# Antibody substitutions against YcgR

The target is the c-di-GMP-binding flagellar brake protein YcgR from Marinobacter, possibly a single domain of it.

Target sequence (residues cited without a prefix): MQVNAGIQITDSSGETFTGTCIDLSATGMQLLVDRPMEVGATLSTRMDSADAQVAALETECEVMRCQQQDDGYLLGVNITRLAQ

Starting antibody Fv (heavy chain H: and light chain L:, each numbered sequentially): VH: EVQLQQSGPELVQPGASVKISCKTSGYTFEKLVIHWVKQSHGKSLEWIGGIIPLYEFASYKQSFKDKATLTVDKSSSTAYMELNSLTSEDSAVYYCATDGLLYWGQGTLVTVSA VL: DILLTQSPAILSVSPGERVSFSCRASQSVGRNLHWFQQRINGSPRLLIEYANRLLSGIPSRFSGSGSGTDFTLTINSVESEDIADYYCQQNTVRGITFGSGTKLEIK

Predicted complex (target, then binder):
């Protein structure tokens, strides 16, 4: 599913930054971010919905791929569990 | 650690439907992502789809979009897969798995009789 | 879709021998390649994630290597309990793919 929405990302050191969620499925996401990430790194994410009746999507993810692009890094991440 | 207990074997006729259950324990069901995998006799594993119970959001492999339906019952911590319009090609062992593919159910044998 | 091809289909070795399983991806998957063991009548068991990361509780005789398109699972000294089918697996955001499998037999 194409999303193209802002997403808050927290890395294993606890640093929080913003990226763009390009694509979403039950298995994972594609995220466009401003920094490289190691394959196997864990991330926490939060993506708010424009619809106030829909809960924010909060996930625990692992980085599967990191590909440099002209304006950032395209991450493929695997959703391992949802966060509370 | 998560435990996944699947429903027992099914013997069904062609054209019928079957619904397989996967009961979870050992973790909060709504925090899981549940995957379903097919294994035909003597063949490799095929991912069917996955579901996020909290949102009841399912994604499917393209070849299974018209074959399988993934649902959940949050009150019983159980995931379900329904297979419709069964043919002999649907005879297989079906697994549920979670936490990536770390924890697996024991498998459910579905046999479609001629 | 990414096709994962495993070779050979059957490996037959004596106890104590070193054995290697090959997995080739139809396009680069980086290090996003994982290995599973499945004993007869058992469910799949994750052994190695991200090409070379051995899971807790898996014997150290198992190891993995490779990146891109060519990957190898190695058992340094095969034991009888290692009789099983072995599968490679990769993820994309659009889905999960398994390899064709390699059966390990002990002479």
């Amino acid at each position: 599913m194409q999303v193209n929405a802002g997403i808050q990302i927290t890395d294993s050191s606890g640093e929080t930054f913003t990226g763009t969620c390009i694509d979403l499925s039950a298995t994972g996401m594609q995220l466009l971010v401003d920094r490289p990430m190691e394959v196997g790194a864990t991330l926490s994410t939060r993506m708010d919905s424009a619809d106030a009746q829909v809960a924010a999507l909060e996930t625990e993810c692992e980085v599967m791929r990191c590909q440099q692009q002209d304006d950032g890094y395209l991450l493929g991440v695997n959703i391992t569990r949802l966060a509370q | 650690e998560v435990q996944l207990q699947q429903s027992g074997p099914e013997l069904v006729q062609p054209g019928a439907s079957v619904k397989i259950s996967c009961k979870t324990s050992g973790y909060t069901f709504e925090k899981l992502v549940i995957h379903w995998v097919k294994q035909s006799h003597g063949k490799s594993l095929e991912w069917i789809g996955g579901i996020i119970p909290l949102y009841e959001f399912a994604s499917y492999k393209q070849s299974f979009k018209d074959k399988a339906t993934l649902t959940v019952d949050k009150s019983s911590s159980t995931a379900y897969m329904e297979l419709n319009s069964l043919t002999s090609e649907d005879s297989a062992v079906y697994y549920c798995a979670t936490d990536g593919l770390l924890y697996w159910g024991q498998g459910t044998l579905v046999t479609v009789s001629a | 879709d990414i096709l994962l091809t495993q070779s050979p289909a059957i490996l037959s070795v004596s106890p104590g021998e070193r054995v290697s399983f090959s997995c080739r991806a139809s396009q680069s998957v980086g290090r996003n390649l994982h290995w599973f063991q499945q004993r007869i009548n058992g469910s799949p068991r994750l052994l190695i994630e991200y090409a070379n990361r051995l899971l807790s509780g898996i014997p150290s005789r198992f190891s993995g290597s490779g990146s891109g398109t060519d990957f190898t699972l190695t058992i340094n000294s095969v034991e009888s309990e290692d009789i099983a089918d072995y599968y490679c697996q990769q993820n994309t955001v659009r889905g999960i793919t398994f390899g064709s499998g390699t059966k390990l037999e002990i002479k």

All structures and effects on binding described here are a model's predictions, presumably reasonable but not measured.

## L:Y50->T and L:T92->I

This variant ranks far lower than the starting design, which stays in place. L:Y50, in CDR-L2, lies against target V39, G40, E62 and M64 and hydrogen-bonds to E62, while the backbone of L:T92, in CDR-L3, bonds to T27. After the substitutions, the model cannot place the antibody reliably. Losing the broad aromatic ring is a plausible cause, but neither change is tested alone.

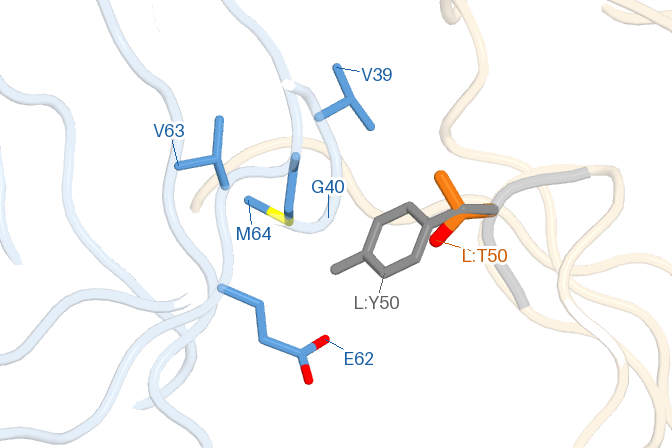
L:Y50->T laid onto the earlier pose near V39, G40, E62 and M64, with the old side chain gray, the new one orange and target residues blue. Here and below, any dashes link polar atoms that lie close in one sampled model; some don't hold up in repeat predictions, and the text doesn't count them.

## L:V93->E

The modelled interaction gets stronger, making this the best design so far. In CDR-L3, valine touches target D23, G28, M29 and Q30. Glutamate keeps the backbone bond to T27 and the contact with G28, reaches M64 and G76, and forms a salt bridge with R65. That charge pairing probably outweighs the losses, which include a backbone bond between H:K31 and L82.

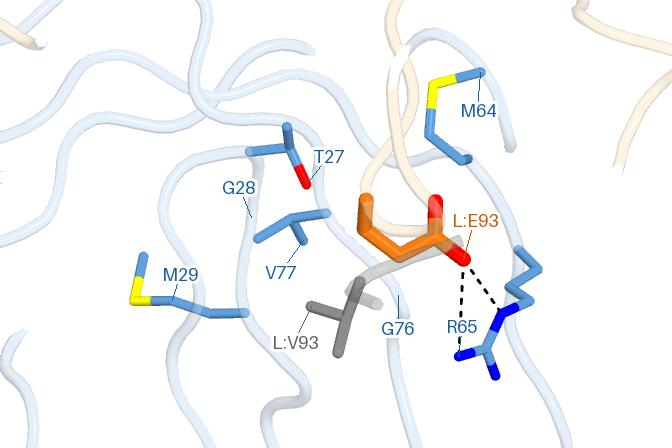
L:V93->E with target T27, G28, M64, R65 and G76.

## H:K31->Q and L:T92->S

The pair ranks lower and is dropped. In CDR-H1, lysine rests against target Q84, whereas glutamine only grazes L82 and Q84. Serine keeps the backbone bond to T27 but, lacking threonine's methyl group, loses M64. The bond from L:N91 to N78 also goes. Looser packing at either site could be responsible.

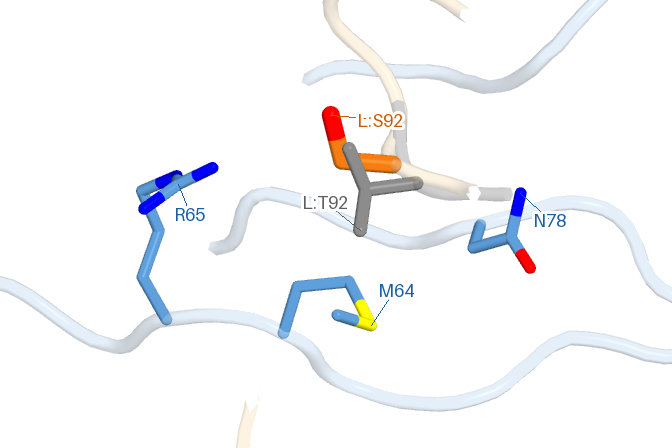
L:T92->S with target M64, R65 and N78.

## L:T92->N

The ranking holds level, so threonine stays. Asparagine preserves both the T27 backbone bond and the M64 contact. Nearby, L:E93 and L:G95 gain backbone bonds to S25 and T27, while L:N91 loses N78 and L:Y50 loses T80. These gains and losses appear to cancel.

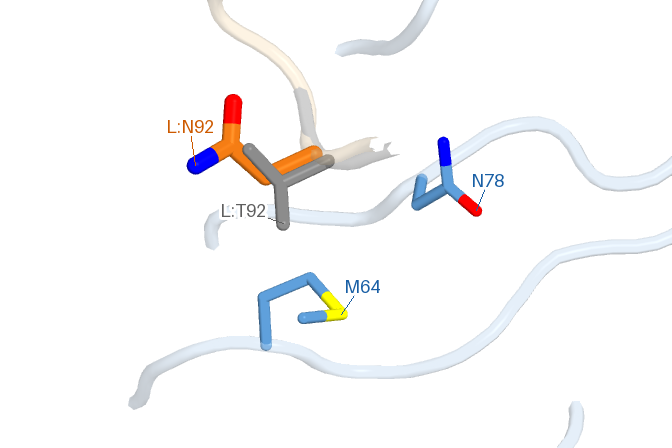
L:T92->N with target M64 and N78.

## L:T92->D

Aspartate ranks higher and joins the best design so far. It retains threonine's contacts with T27 and M64 and adds a salt bridge to target R65. The comparison with asparagine is instructive: the two are similar in shape and cause nearly the same changes around them, so the negative charge is the likely source of the gain.

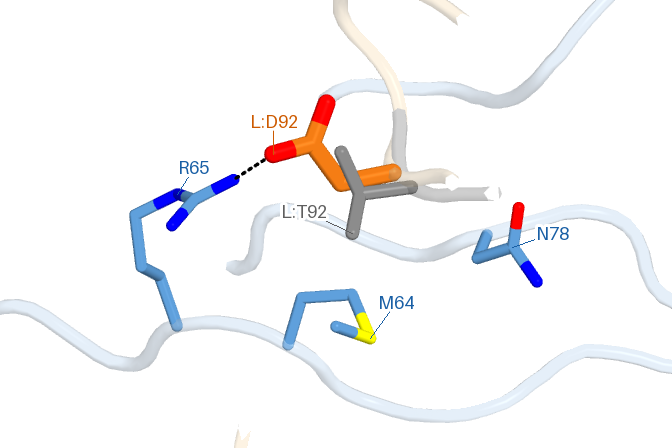
L:T92->D with target M64, R65 and N78.

## H:V33->I and H:Y55->L

Together these strengthen the modelled interaction, and both are carried forward. In CDR-H1, isoleucine touches target A26 and L82, as valine does. In CDR-H2, leucine keeps tyrosine's contact with L57 but gives up L24 and V54. H:K31 also gains a bond to the A83 backbone. Aliphatic side chains may fit this hydrophobic patch better, though the contacts neither explain the gain clearly nor show which substitution supplies it.

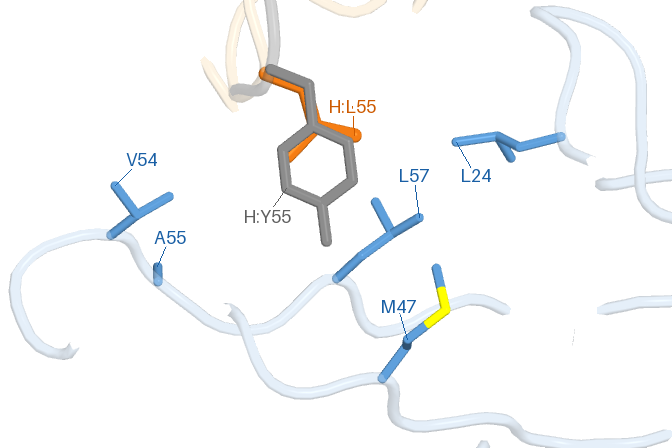
H:Y55->L with target L24, V54 and L57.

## H:G100->T

This variant ranks about the same and is not kept. The CDR-H3 glycine has no lasting contact with the target, and threonine merely brushes T80. There seems to be room for a small side chain here, but little for it to grip.

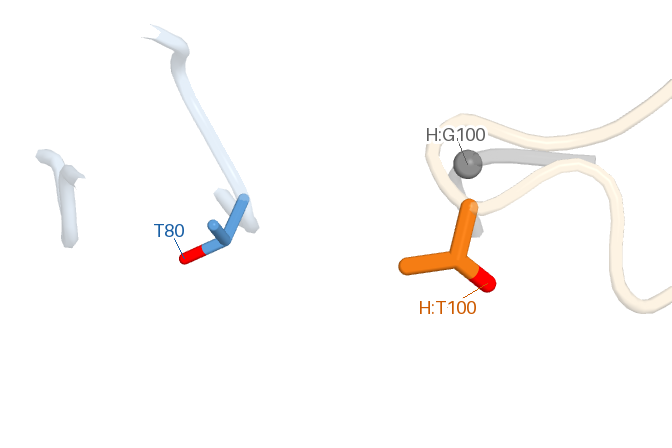
H:G100->T with target T80.

## L:N91->M and L:R94->Y

The variant ranks higher and becomes the best design so far. Methionine replaces asparagine's hydrogen bond to target N78 with packing against T27 and N78. Tyrosine only skims T27, Q30 and R65, but it removes an arginine that sits close to the like charge of R65. In CDR-L1, L:Q27 now bonds to R65, and L:N32 to E62 and N78. Relieved repulsion, better packing and the new bonds could all contribute.

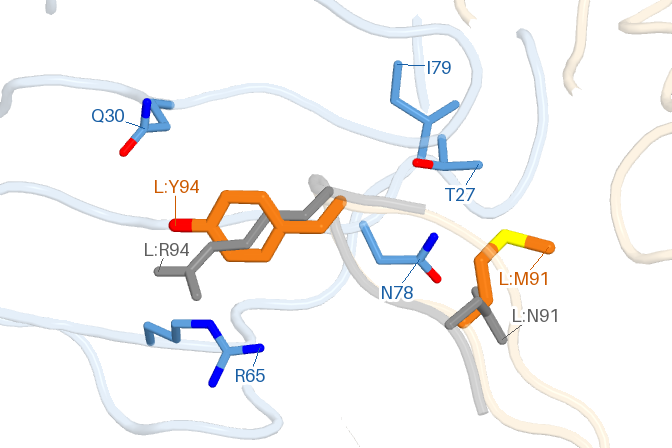
L:N91->M and L:R94->Y with target T27, Q30, R65 and N78.

## H:K31->L

The modelled interaction is essentially unchanged, and lysine stays. By now H:K31 only grazes target L82, A83 and Q84, and leucine does likewise. So loose a contact with the target's C-terminus probably offers little reward for a hydrophobic side chain.

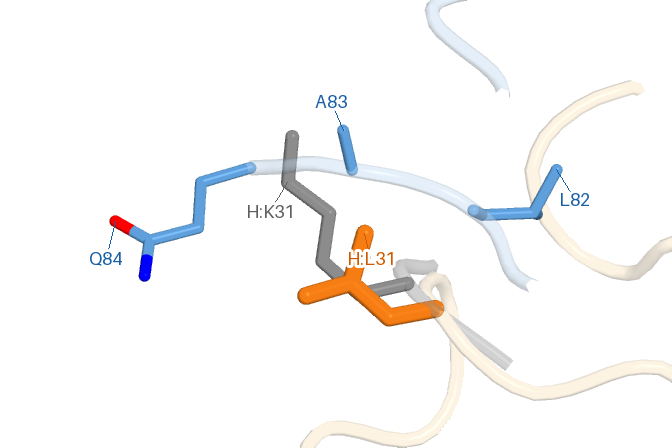
H:K31->L with target L82, A83 and Q84.

## H:T28->N and H:K31->L

This pair ranks level with the best design so far and is set aside. Neither threonine nor asparagine at H:28 holds a contact with the target. Leucine now settles against Q84, without apparent benefit, again suggesting that this part of CDR-H1 is peripheral.

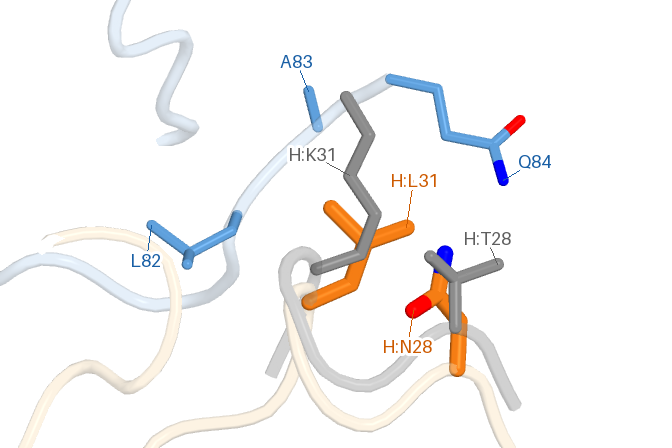
H:T28->N and H:K31->L with target L82, A83 and Q84.

## H:G50->I

The modelled interaction gets much weaker, so glycine is retained. At the base of CDR-H2, glycine lies just within reach of target A26. Isoleucine presses against it and the antibody shifts, separating H:I33 from L82, H:I52 from A26 and H:L55 from L57. New CDR-H1 contacts with R81 and L82 do not compensate. The branched side chain probably takes space that the A26 loop needs.

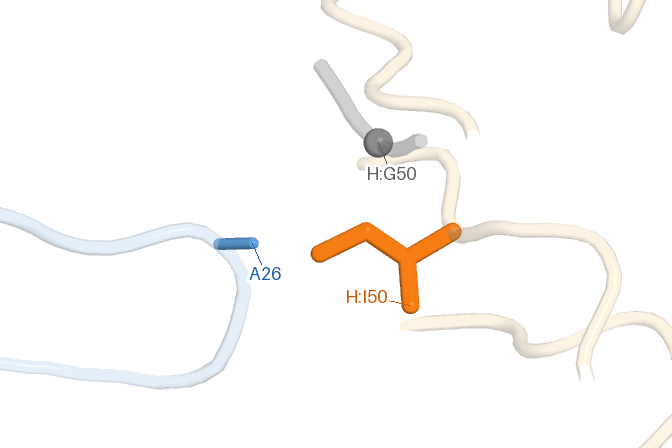
H:G50->I with target A26.

## L:E93->R

Reversing this charge ranks far lower, and glutamate stays. Arginine keeps the backbone bonds to S25 and T27 and even finds a salt bridge to target D23 and a hydrogen bond to Q30. However, it puts positive charge beside R65, which loses its links to L:93, L:D92 and L:Q27. A new salt bridge seems a poor trade for that network.

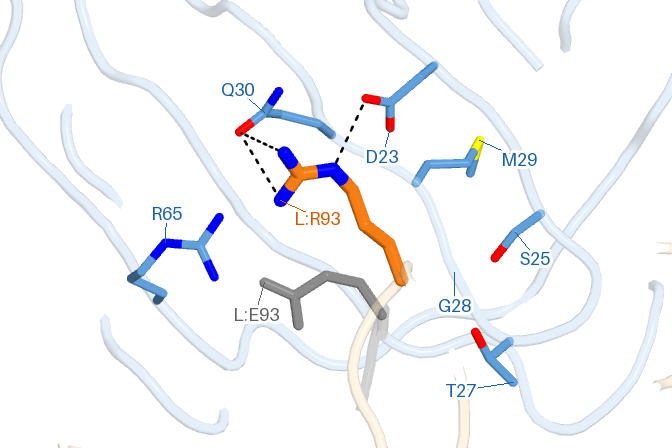
L:E93->R with target D23, S25, T27, Q30 and R65.

## H:L54->P and H:D99->L

The ranking hardly moves, and neither substitution is kept. In CDR-H2, proline contacts target L82 in place of leucine's L57, exchanging one hydrophobic partner for another. In CDR-H3, aspartate has only glancing contact with T80, R81 and L82, and leucine has none that persists, so probably little is lost there.

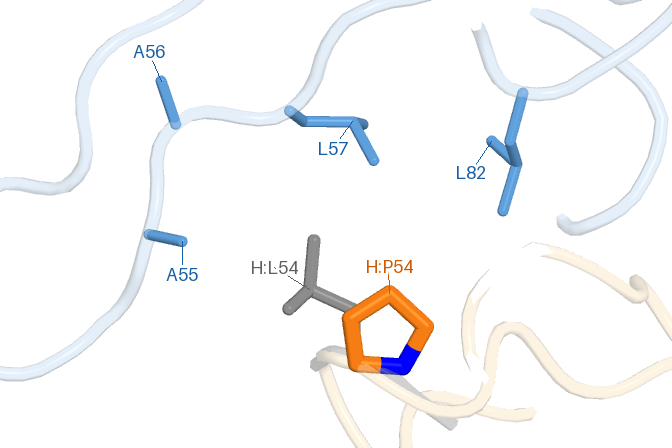
H:L54->P with target L57 and L82.

## H:F57->L

Leucine ranks about as high as phenylalanine, which stays. Both lie against target M1, L24 and S25, although the variant loses the contact between L:I96 and T27. This CDR-H2 position appears to need a hydrophobic surface, but not necessarily a ring.

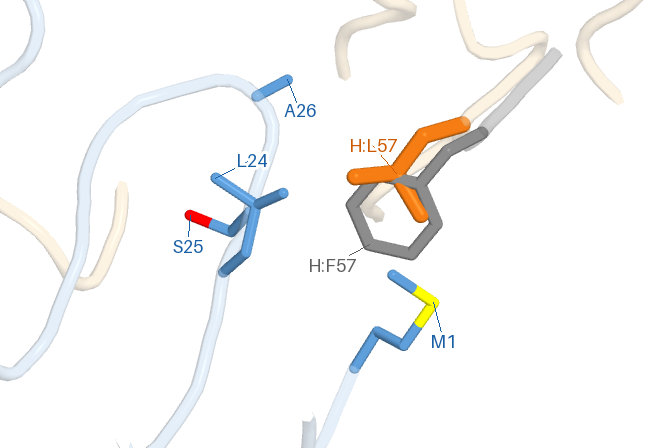
H:F57->L with target M1, L24 and S25.

## H:K31->V and H:D99->Y

Here the modelled interaction weakens sharply, and the pair is discarded. Valine turns lysine's light touch into a backbone bond with target L82 and packing against Q84. Tyrosine loses aspartate's faint contacts with T80, R81 and L82. These changes do not explain so large a drop, and neither substitution is isolated.

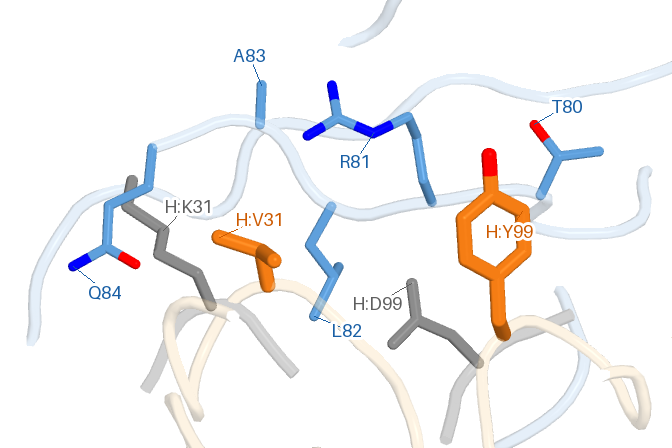
H:K31->V and H:D99->Y with target T80, R81, L82 and Q84.

## H:K31->W

Tryptophan leaves the ranking about where it is and is not adopted. It rests against target Q84, which lysine only grazes, while H:I33 gains A26 and L:I96 loses T27. That such a large ring makes so little difference suggests an open position at the rim.

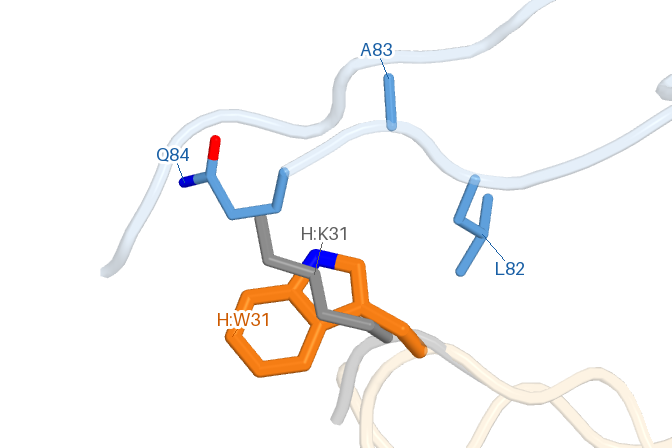
H:K31->W with target L82, A83 and Q84.

## H:I52->K

This variant ranks far lower, so isoleucine remains. Lysine still touches target A26, but H:I33 moves from L82 to A26 and I79, and the light chain loses its bonds from L:Q27 to R65 and L:N32 to E62. An unpaired charge in this hydrophobic part of CDR-H2 probably disturbs the fit across the interface.

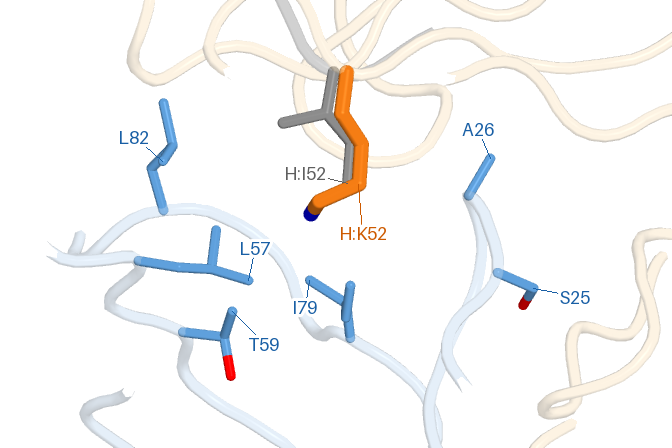
H:I52->K with target A26, L57, I79 and L82.

## The final design

The best design overall carries H:V33->I, H:Y55->L, L:N91->M, L:T92->D, L:V93->E and L:R94->Y. It ranks far higher than the start, and its interface is predicted with confidence.

Final sequence: VH: EVQLQQSGPELVQPGASVKISCKTSGYTFEKLIIHWVKQSHGKSLEWIGGIIPLLEFASYKQSFKDKATLTVDKSSSTAYMELNSLTSEDSAVYYCATDGLLYWGQGTLVTVSA VL: DILLTQSPAILSVSPGERVSFSCRASQSVGRNLHWFQQRINGSPRLLIEYANRLLSGIPSRFSGSGSGTDFTLTINSVESEDIADYYCQQMDEYGITFGSGTKLEIK

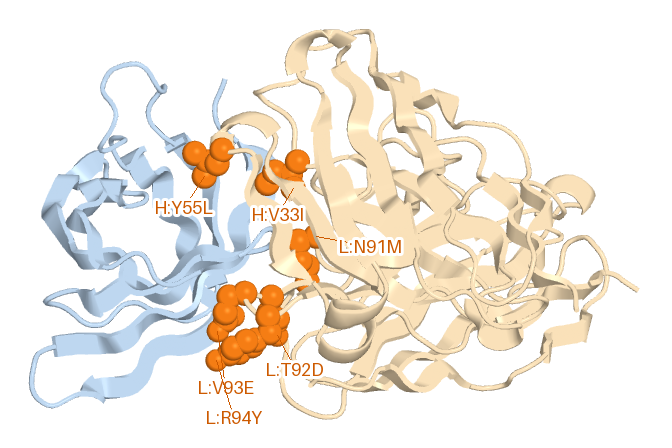
The final complex, with the target pale blue, the antibody pale orange and the side chains that differ from the start as orange spheres.

## What this target wants from a binder

Most clearly, the predictions favor negative charge facing target R65, supplied by L:D92 and L:E93. The CDR-L3 backbone anchors this region by bonding to S25 and T27, while L:Q27 and L:N32 add polar contacts with R65, E62 and N78. L:M91 and L:Y94 are favored as a pair.

On the heavy chain, the predictions favor hydrophobic side chains at H:33, H:52, H:54, H:55 and H:57, covering target M1, L24, A26, L57 and L82. Glycine at H:50 appears to leave room for A26. The changes tried at H:28 and H:100, and the single substitutions at H:31, offer no predicted gain.

The predictions argue against positive charge near R65, lysine at H:52 and bulk at H:50. They also disfavor L:Y50->T with L:T92->I, H:K31->V with H:D99->Y, and H:K31->Q with L:T92->S, although the responsible substitution in each pair remains unknown.